Mutants of a minibinder against a protein adenylyltransferase

The target is a protein adenylyltransferase from Euryarchaeota, modelled with this sequence: MLVSKEKIKKKIKEILAEKDEVIFAYLHGSFNEIYFRDVDIAVYVDENKVGDFLDYELKISAEIEKTVRLPVDVKVLNSAPLSFKYRAIKGELLISKNEEVRLRFIERVLMEYLDFKPIEEKIIEEILTV

The starting minibinder is: NEEIRRKKAELRDLEAAFAIVKAERDEFLATFDPSSPGDNYRLFKLSSAYDELDTKIVRTKTQIALLEMEERRAQ

Backbone model:
């Protein structure tokens, strides 16, 4: 039987809501409309409540996999590379327990990303004009 | 708040531009030929514009939300 994406997302949101260390989380990666094989989750955590990030990632991935019965890959955003942070915040927001922390994180990521890769506004104007 | 109003107007303009670019990119993808250098170049330009506008929208929405949060705290 096919399991709906919305049902899977609801289960993931419920699990993450119970994790005191999780401040916000995004669904990202190659998640097509009809089929998906993996669930890629990016989480931002309270570092005072989490030890080794790799151990945490493996533990929470296994826990969510047990519930949704699909491969799950959880990555911690806190120390992730800039390119990963950028891709994650453009994904689907799953949960946020502190919107100021999330918005400040987005602001910092975009500031750093845009300083590294300048925007070419003239290309956009050419596309929009006749 | 004048700054918030200005940011919201900018957001509306960005969203209108994004809708046009998204529609053009989606239409082009329906007939895209991956063996065509011209098609690959056009897809690159459309995708670059798509990503840049999406990023500006996220940034502008974030700035508005932070300003509104600060305004509520000042009351």
């Amino acid at each position: 039987m096919l399991v709906s994406k919305e049902k899977i997302k609801k289960k993931i949101k419920e699990i993450l809501a119970e994790k005191d260390e999780v401040i916000f989380a995004y669904l990202h990666g190659s998640f097509n409309e009809i089929y998906f094989r993996d669930v890629d989750i990016a989480v931002y955590v309270d570092e005072n409540k989490v030890g080794d990030f790799l151990d945490y990632e493996l533990k929470i991935s296994a826990e969510i996999e047990k519930t949704v019965r699909l491969p799950v890959d959880v990555k911690v955003l806190n120390s992730a590379p800039l390119s990963f942070k950028y891709r994650a915040i453009k994904g689907e927001l799953l949960i946020s327990k502190n919107e100021e922390v999330r918005l400040r994180f987005i602001e910092r990521v975009l500031m750093e990303y845009l300083d590294f890769k300048p925007i070419e506004e003239k290309i956009i104007e050419e596309i929009l004009t006749v | 708040n004048e700054e918030i109003r200005r940011k919201k107007a900018e957001l509306r303009d960005l969203e209108a531009a994004f809708a046009i670019v998204k529609a053009e990119r989606d239409e082009f993808l329906a007939t895209f030929d991956p063996s065509s250098p011209g098609d690959n170049y056009r897809l690159f330009k459309l995708s670059s514009a798509y990503d840049e506008l999406d990023t500006k929208i996220v940034r502008t929405k974030t700035q508005i939300a932070l300003l509104e949060m600060e305004e509520r705290r000042a009351q």

All structures and changes in binding described here come from computer predictions, and none is measured experimentally.

The L66R mutant is predicted to bind about as tightly as the starting design, which remains the baseline. Leu66, on the binder's second helix, lies against target Leu103 and Arg104. Arginine keeps the Leu103 contact and forms salt bridges with target Glu100 and Glu107. The binder also shifts, gaining some contacts and losing others, so the effects may cancel.

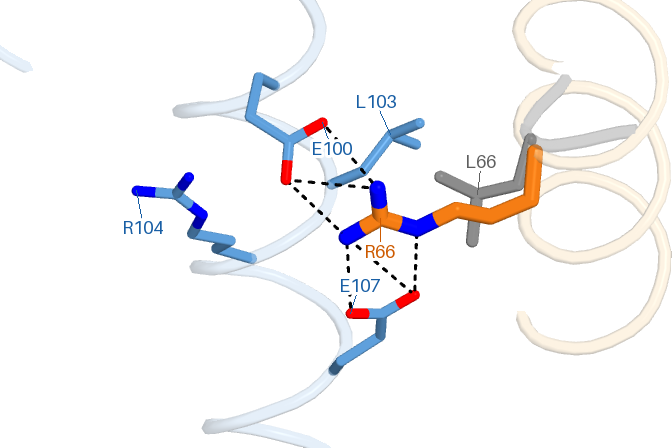
L66R with the old binder laid onto the new pose, showing the old side chain in gray, the new in orange, and target Glu100, Leu103, Arg104 and Glu107 in blue. In every panel, a dashed line is a polar contact in that particular model; only those that persist from model to model count as bonds in the text.

M69R leaves predicted affinity essentially unchanged. Near the end of the same helix, Met69 rests on target Glu99 and Glu100. Arginine touches only Glu99 and forms no salt bridge, so its charge appears to go unused despite the acidic neighbours.

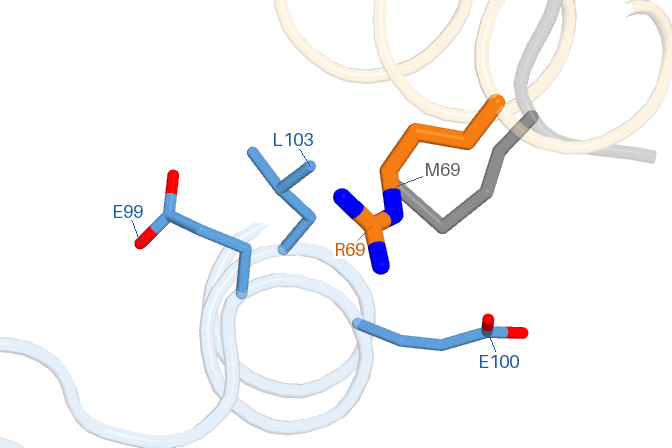
M69R beside target Glu99, Glu100 and Leu103.

With L66E, predicted affinity falls sharply. The mutant cannot be placed reliably on the target, so its contacts are unknown. Glutamate is plausibly a poor substitute for leucine against target Leu103, and nearby target Glu100 and Glu107 may repel it.

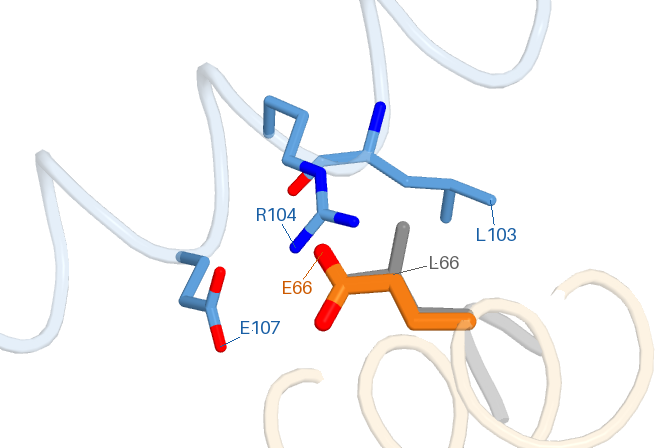
L66E laid onto the baseline pose, with target Leu103, Arg104 and Glu107.

D51W is predicted to impair binding. Binder Asp51, midway along the second helix, hydrogen-bonds to target Tyr86 and engages target Lys90 through a salt bridge and a backbone hydrogen bond. Tryptophan only grazes those residues, and binder Thr55 also loses its hydrogen bond to Lys90. The large ring seems to offer little packing in return for the polar contacts it removes.

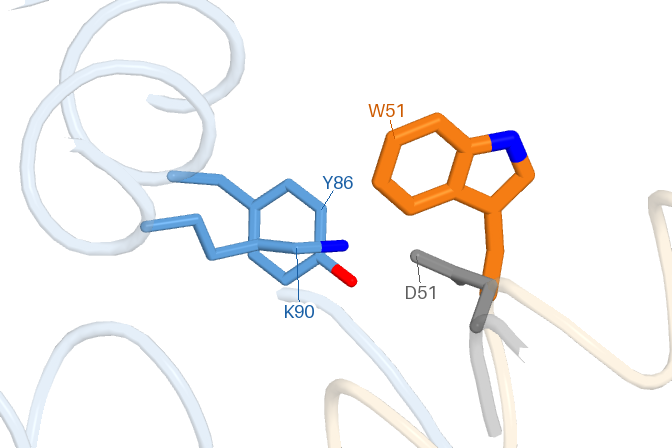
D51W beside target Tyr86 and Lys90.

D54E makes no appreciable difference to predicted binding. Glutamate, like the aspartate it replaces, leans on target Lys90 and pairs with its charge, so the extra length appears to be accommodated. Binder Asp51 and Thr55 lose their hydrogen bonds to that lysine at no evident cost.

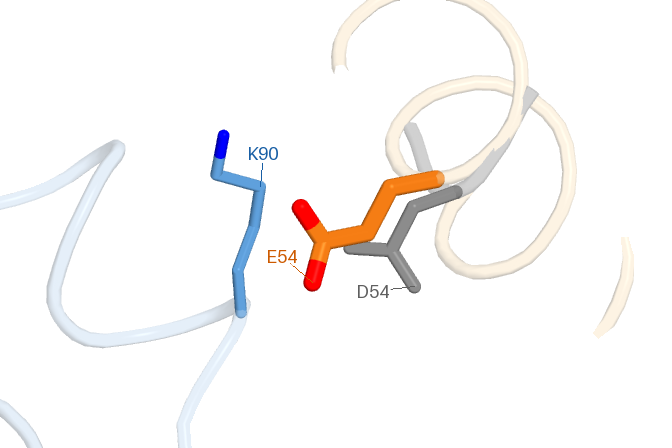
D54E beside target Lys90.

The T62D mutant is predicted to bind much more weakly. Binder Thr62 sits against target Leu103 and Ile106, whereas the aspartate version has no dependable bound arrangement. A likely reason is the cost of stripping water from a charged group at a hydrophobic patch, close to the like charge of target Glu107.

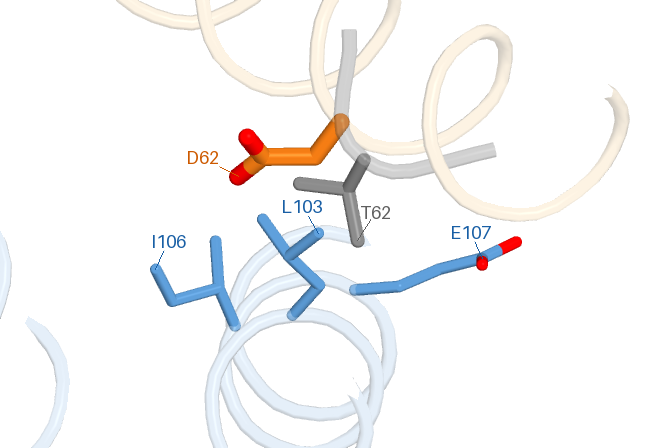
T62D with target Leu103, Ile106 and Glu107.

Predicted affinity falls with L66F. Phenylalanine retains leucine's contacts with target Leu103 and Arg104 and also reaches Glu107, but the binder moves. Binder Met69 leaves target Glu99, and hydrogen bonds to target Lys90 are lost. The ring may be too bulky to fit without disturbing the rest of the helix.

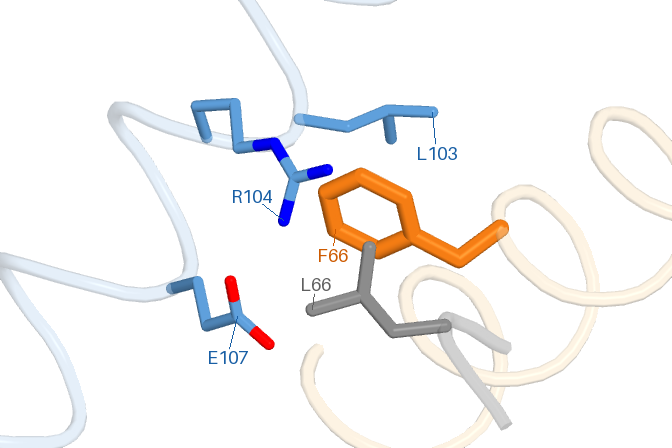
L66F with target Leu103, Arg104 and Glu107.

L66A is predicted to impair binding severely, and the model finds no convincing placement for the mutant. Alanine suits a helix well, but its methyl group is probably too short to cover target Leu103 as leucine does.

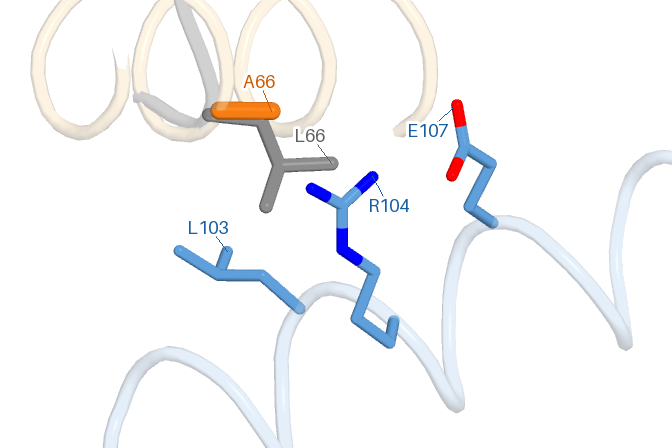
L66A overlaid on the baseline pose, near target Leu103, Arg104 and Glu107.

L66Q brings a large fall in predicted affinity, with the binding geometry left uncertain. Glutamine is uncharged and roughly leucine's size, which suggests that target Leu103 needs a nonpolar partner. Arginine may be tolerated because its longer hydrocarbon stem provides that surface while its tip forms salt bridges.

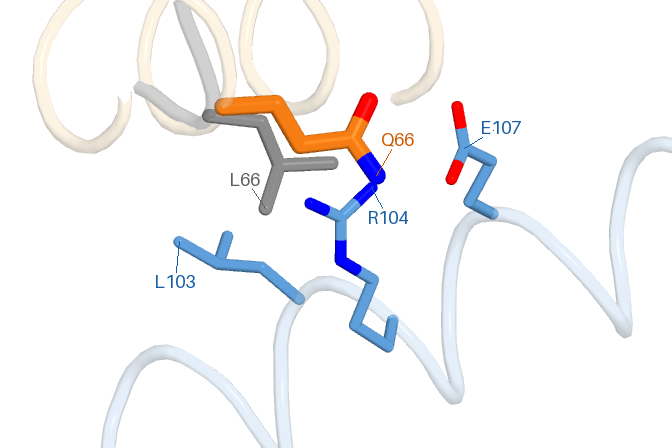
L66Q laid onto the baseline pose, with target Leu103, Arg104 and Glu107.

The D54R mutant is predicted to bind far more weakly. It removes the acid that pairs with target Lys90 and puts a positive charge in its place. Repulsion is a reasonable explanation, although the modelled complex is too uncertain to show new contacts.

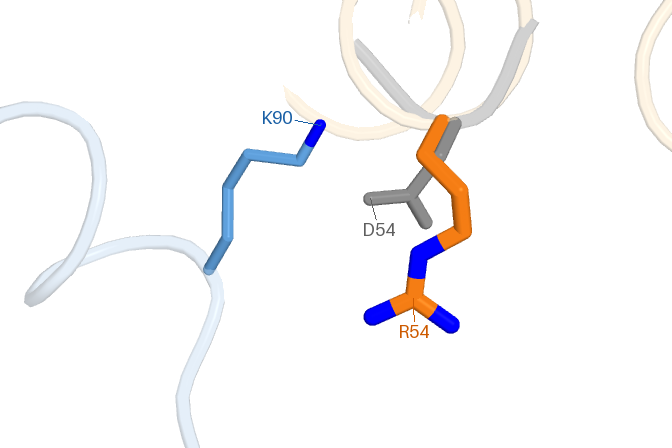
D54R overlaid on the baseline pose, beside target Lys90.

Predicted affinity holds steady with L66V. Valine gives up leucine's contact with target Arg104, and binder Met69 parts from target Glu99, but the packing against target Leu103 survives. This supports the idea that position 66 mainly needs to cover Leu103 without the bulk of a ring.

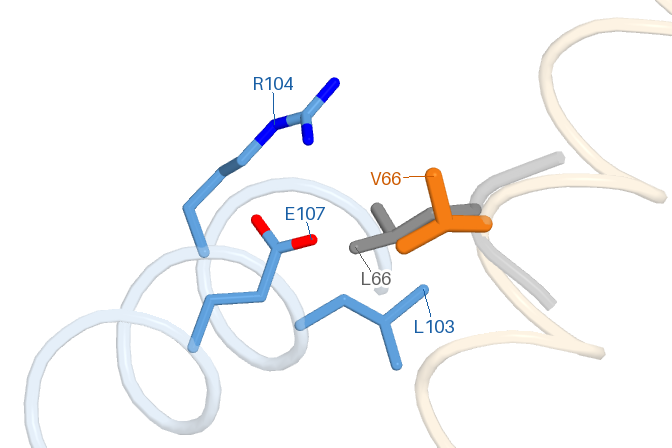
L66V with target Leu103, Arg104 and Glu107.

D54Y is predicted to bind about as well as the baseline. Tyrosine loses the salt bridge to target Lys90 and finds no lasting partner. Among the changes elsewhere, binder Thr55 gains contact with target Leu110 and Leu114, while binder Ala65 leaves target Leu103. The salt bridge therefore looks dispensable, and the harm from D54R more likely comes from the arginine itself.

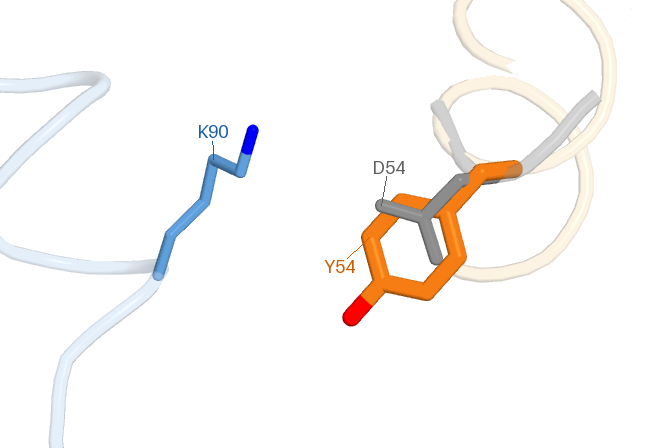
D54Y beside target Lys90.

T62M lowers predicted affinity. Threonine's fit against target Leu103 and Ile106 gives way to a complex that cannot be modelled with confidence. Methionine is nonpolar, so hydrophobicity alone seems insufficient here, and the site may have room only for a compact side chain.

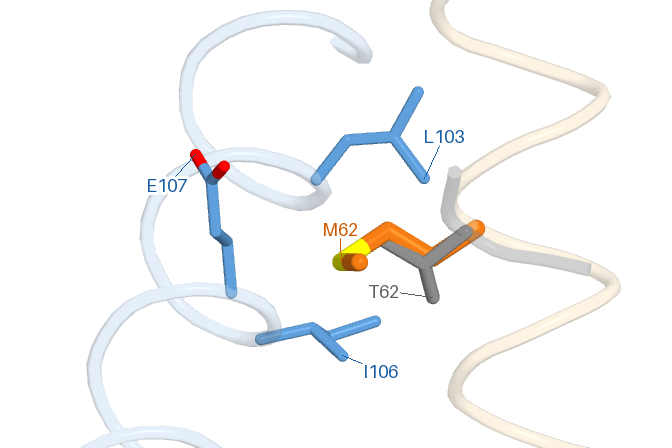
T62M with target Leu103, Ile106 and Glu107.

With D51E, predicted binding stays much the same. Glutamate drops aspartate's contacts with target Lys90 but still hydrogen-bonds to target Tyr86 and now packs against it. Taken with D51W, this suggests that the bond to Tyr86 matters more than the pairing with Lys90.

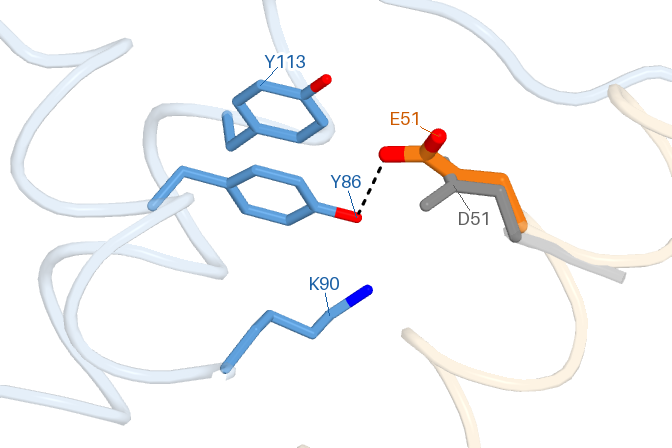
D51E among target Tyr86, Lys90 and Tyr113.

The V58M mutant is predicted to bind much more tightly and replaces the starting design as the baseline. Val58, on the binder's second helix, only brushes target Ile106 and Leu110. The longer, flexible methionine settles against target Ile89 and Leu110, probably filling hydrophobic space that valine cannot reach.

Neighbouring contacts change too. Binder Asp51 gains a hydrogen bond to target Tyr113 and a salt bridge to target Lys117, binder Thr55 meets target Leu110, and some contacts with target Lys90 disappear. Similar rearrangements occur with M69R and D54Y without a predicted benefit, which points to methionine's own packing as the main cause.

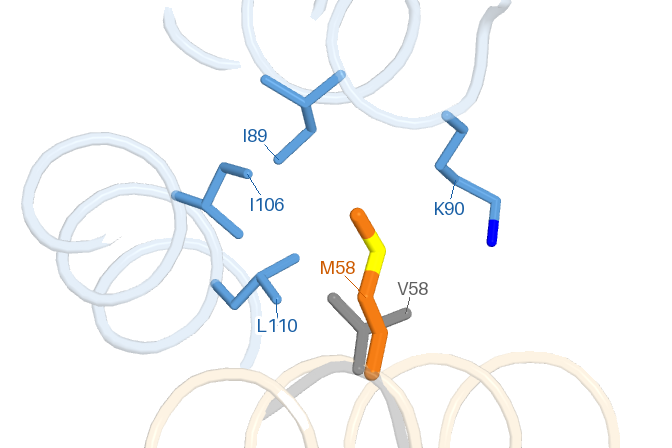
V58M among target Ile89, Lys90, Ile106 and Leu110.

Adding R59L raises predicted affinity, and the double mutant becomes the baseline. In the V58M background, binder Arg59 lies across target Glu107, Leu110 and Met111 and forms a salt bridge with Glu107. Leucine touches the same residues without the bridge, and may be a better match for the nonpolar Leu110 and Met111.

Farther away, binder Tyr41 gains contacts with target Glu125 and Thr129, while Ala17, Ile20 and Val21 on the binder's first helix lose theirs with target Ile127 or Leu128. The benefit may therefore not be purely local.

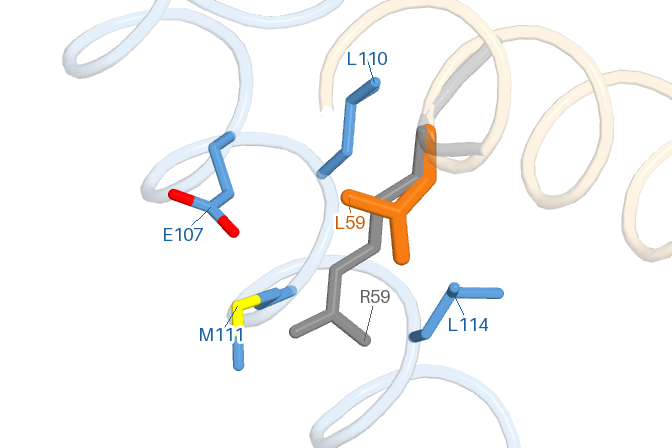
R59L with the old binder laid onto the new pose, near target Glu107, Leu110, Met111 and Leu114.

F44W leaves predicted affinity about level with the double mutant and is not carried forward. Binder Phe44, early in the second helix, already covers target Glu121, Ile124, Glu125 and Leu128, and tryptophan reaches no additional partner. Binder Lys45 loses its salt bridge to target Glu125, and binder Ser48 its hydrogen bond to target Glu121, with no clear net effect.

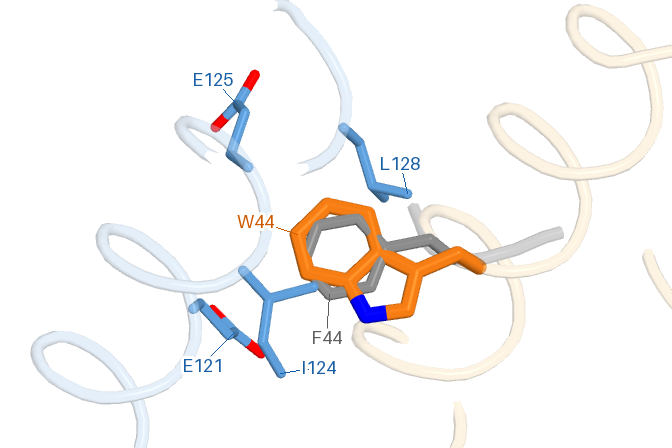
F44W with target Glu121, Ile124, Glu125 and Leu128.

The best design overall carries V58M and R59L and is predicted to bind far more tightly than the start. Its sequence is: NEEIRRKKAELRDLEAAFAIVKAERDEFLATFDPSSPGDNYRLFKLSSAYDELDTKIMLTKTQIALLEMEERRAQ

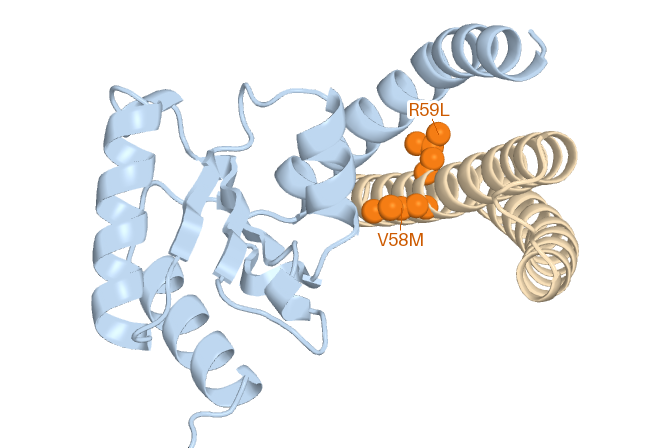
The final complex, with the target in pale blue, the binder in pale orange, and the binder's Met58 and Leu59 side chains as orange spheres.

Against this target, the predictions favor a helix that lays well-fitted nonpolar side chains along target Ile89, Leu103, Ile106, Leu110 and Met111. Binder position 58 benefits from methionine's reach, and alongside it position 59 does better with leucine than arginine. Position 62 favors compact threonine over aspartate or methionine. Position 66 needs to cover target Leu103, which leucine, valine and arginine do with similar predicted affinity.

Around this core, the models favor an acid at binder position 51 that can hydrogen-bond to target Tyr86. Binder position 44 accepts phenylalanine or tryptophan, position 54 either acid or tyrosine, and position 69 methionine or arginine. The predictions argue most strongly against arginine at 54, aspartate at 62, and alanine, glutamine or glutamate at 66. They also disfavor the added bulk of tryptophan at 51, methionine at 62 and phenylalanine at 66.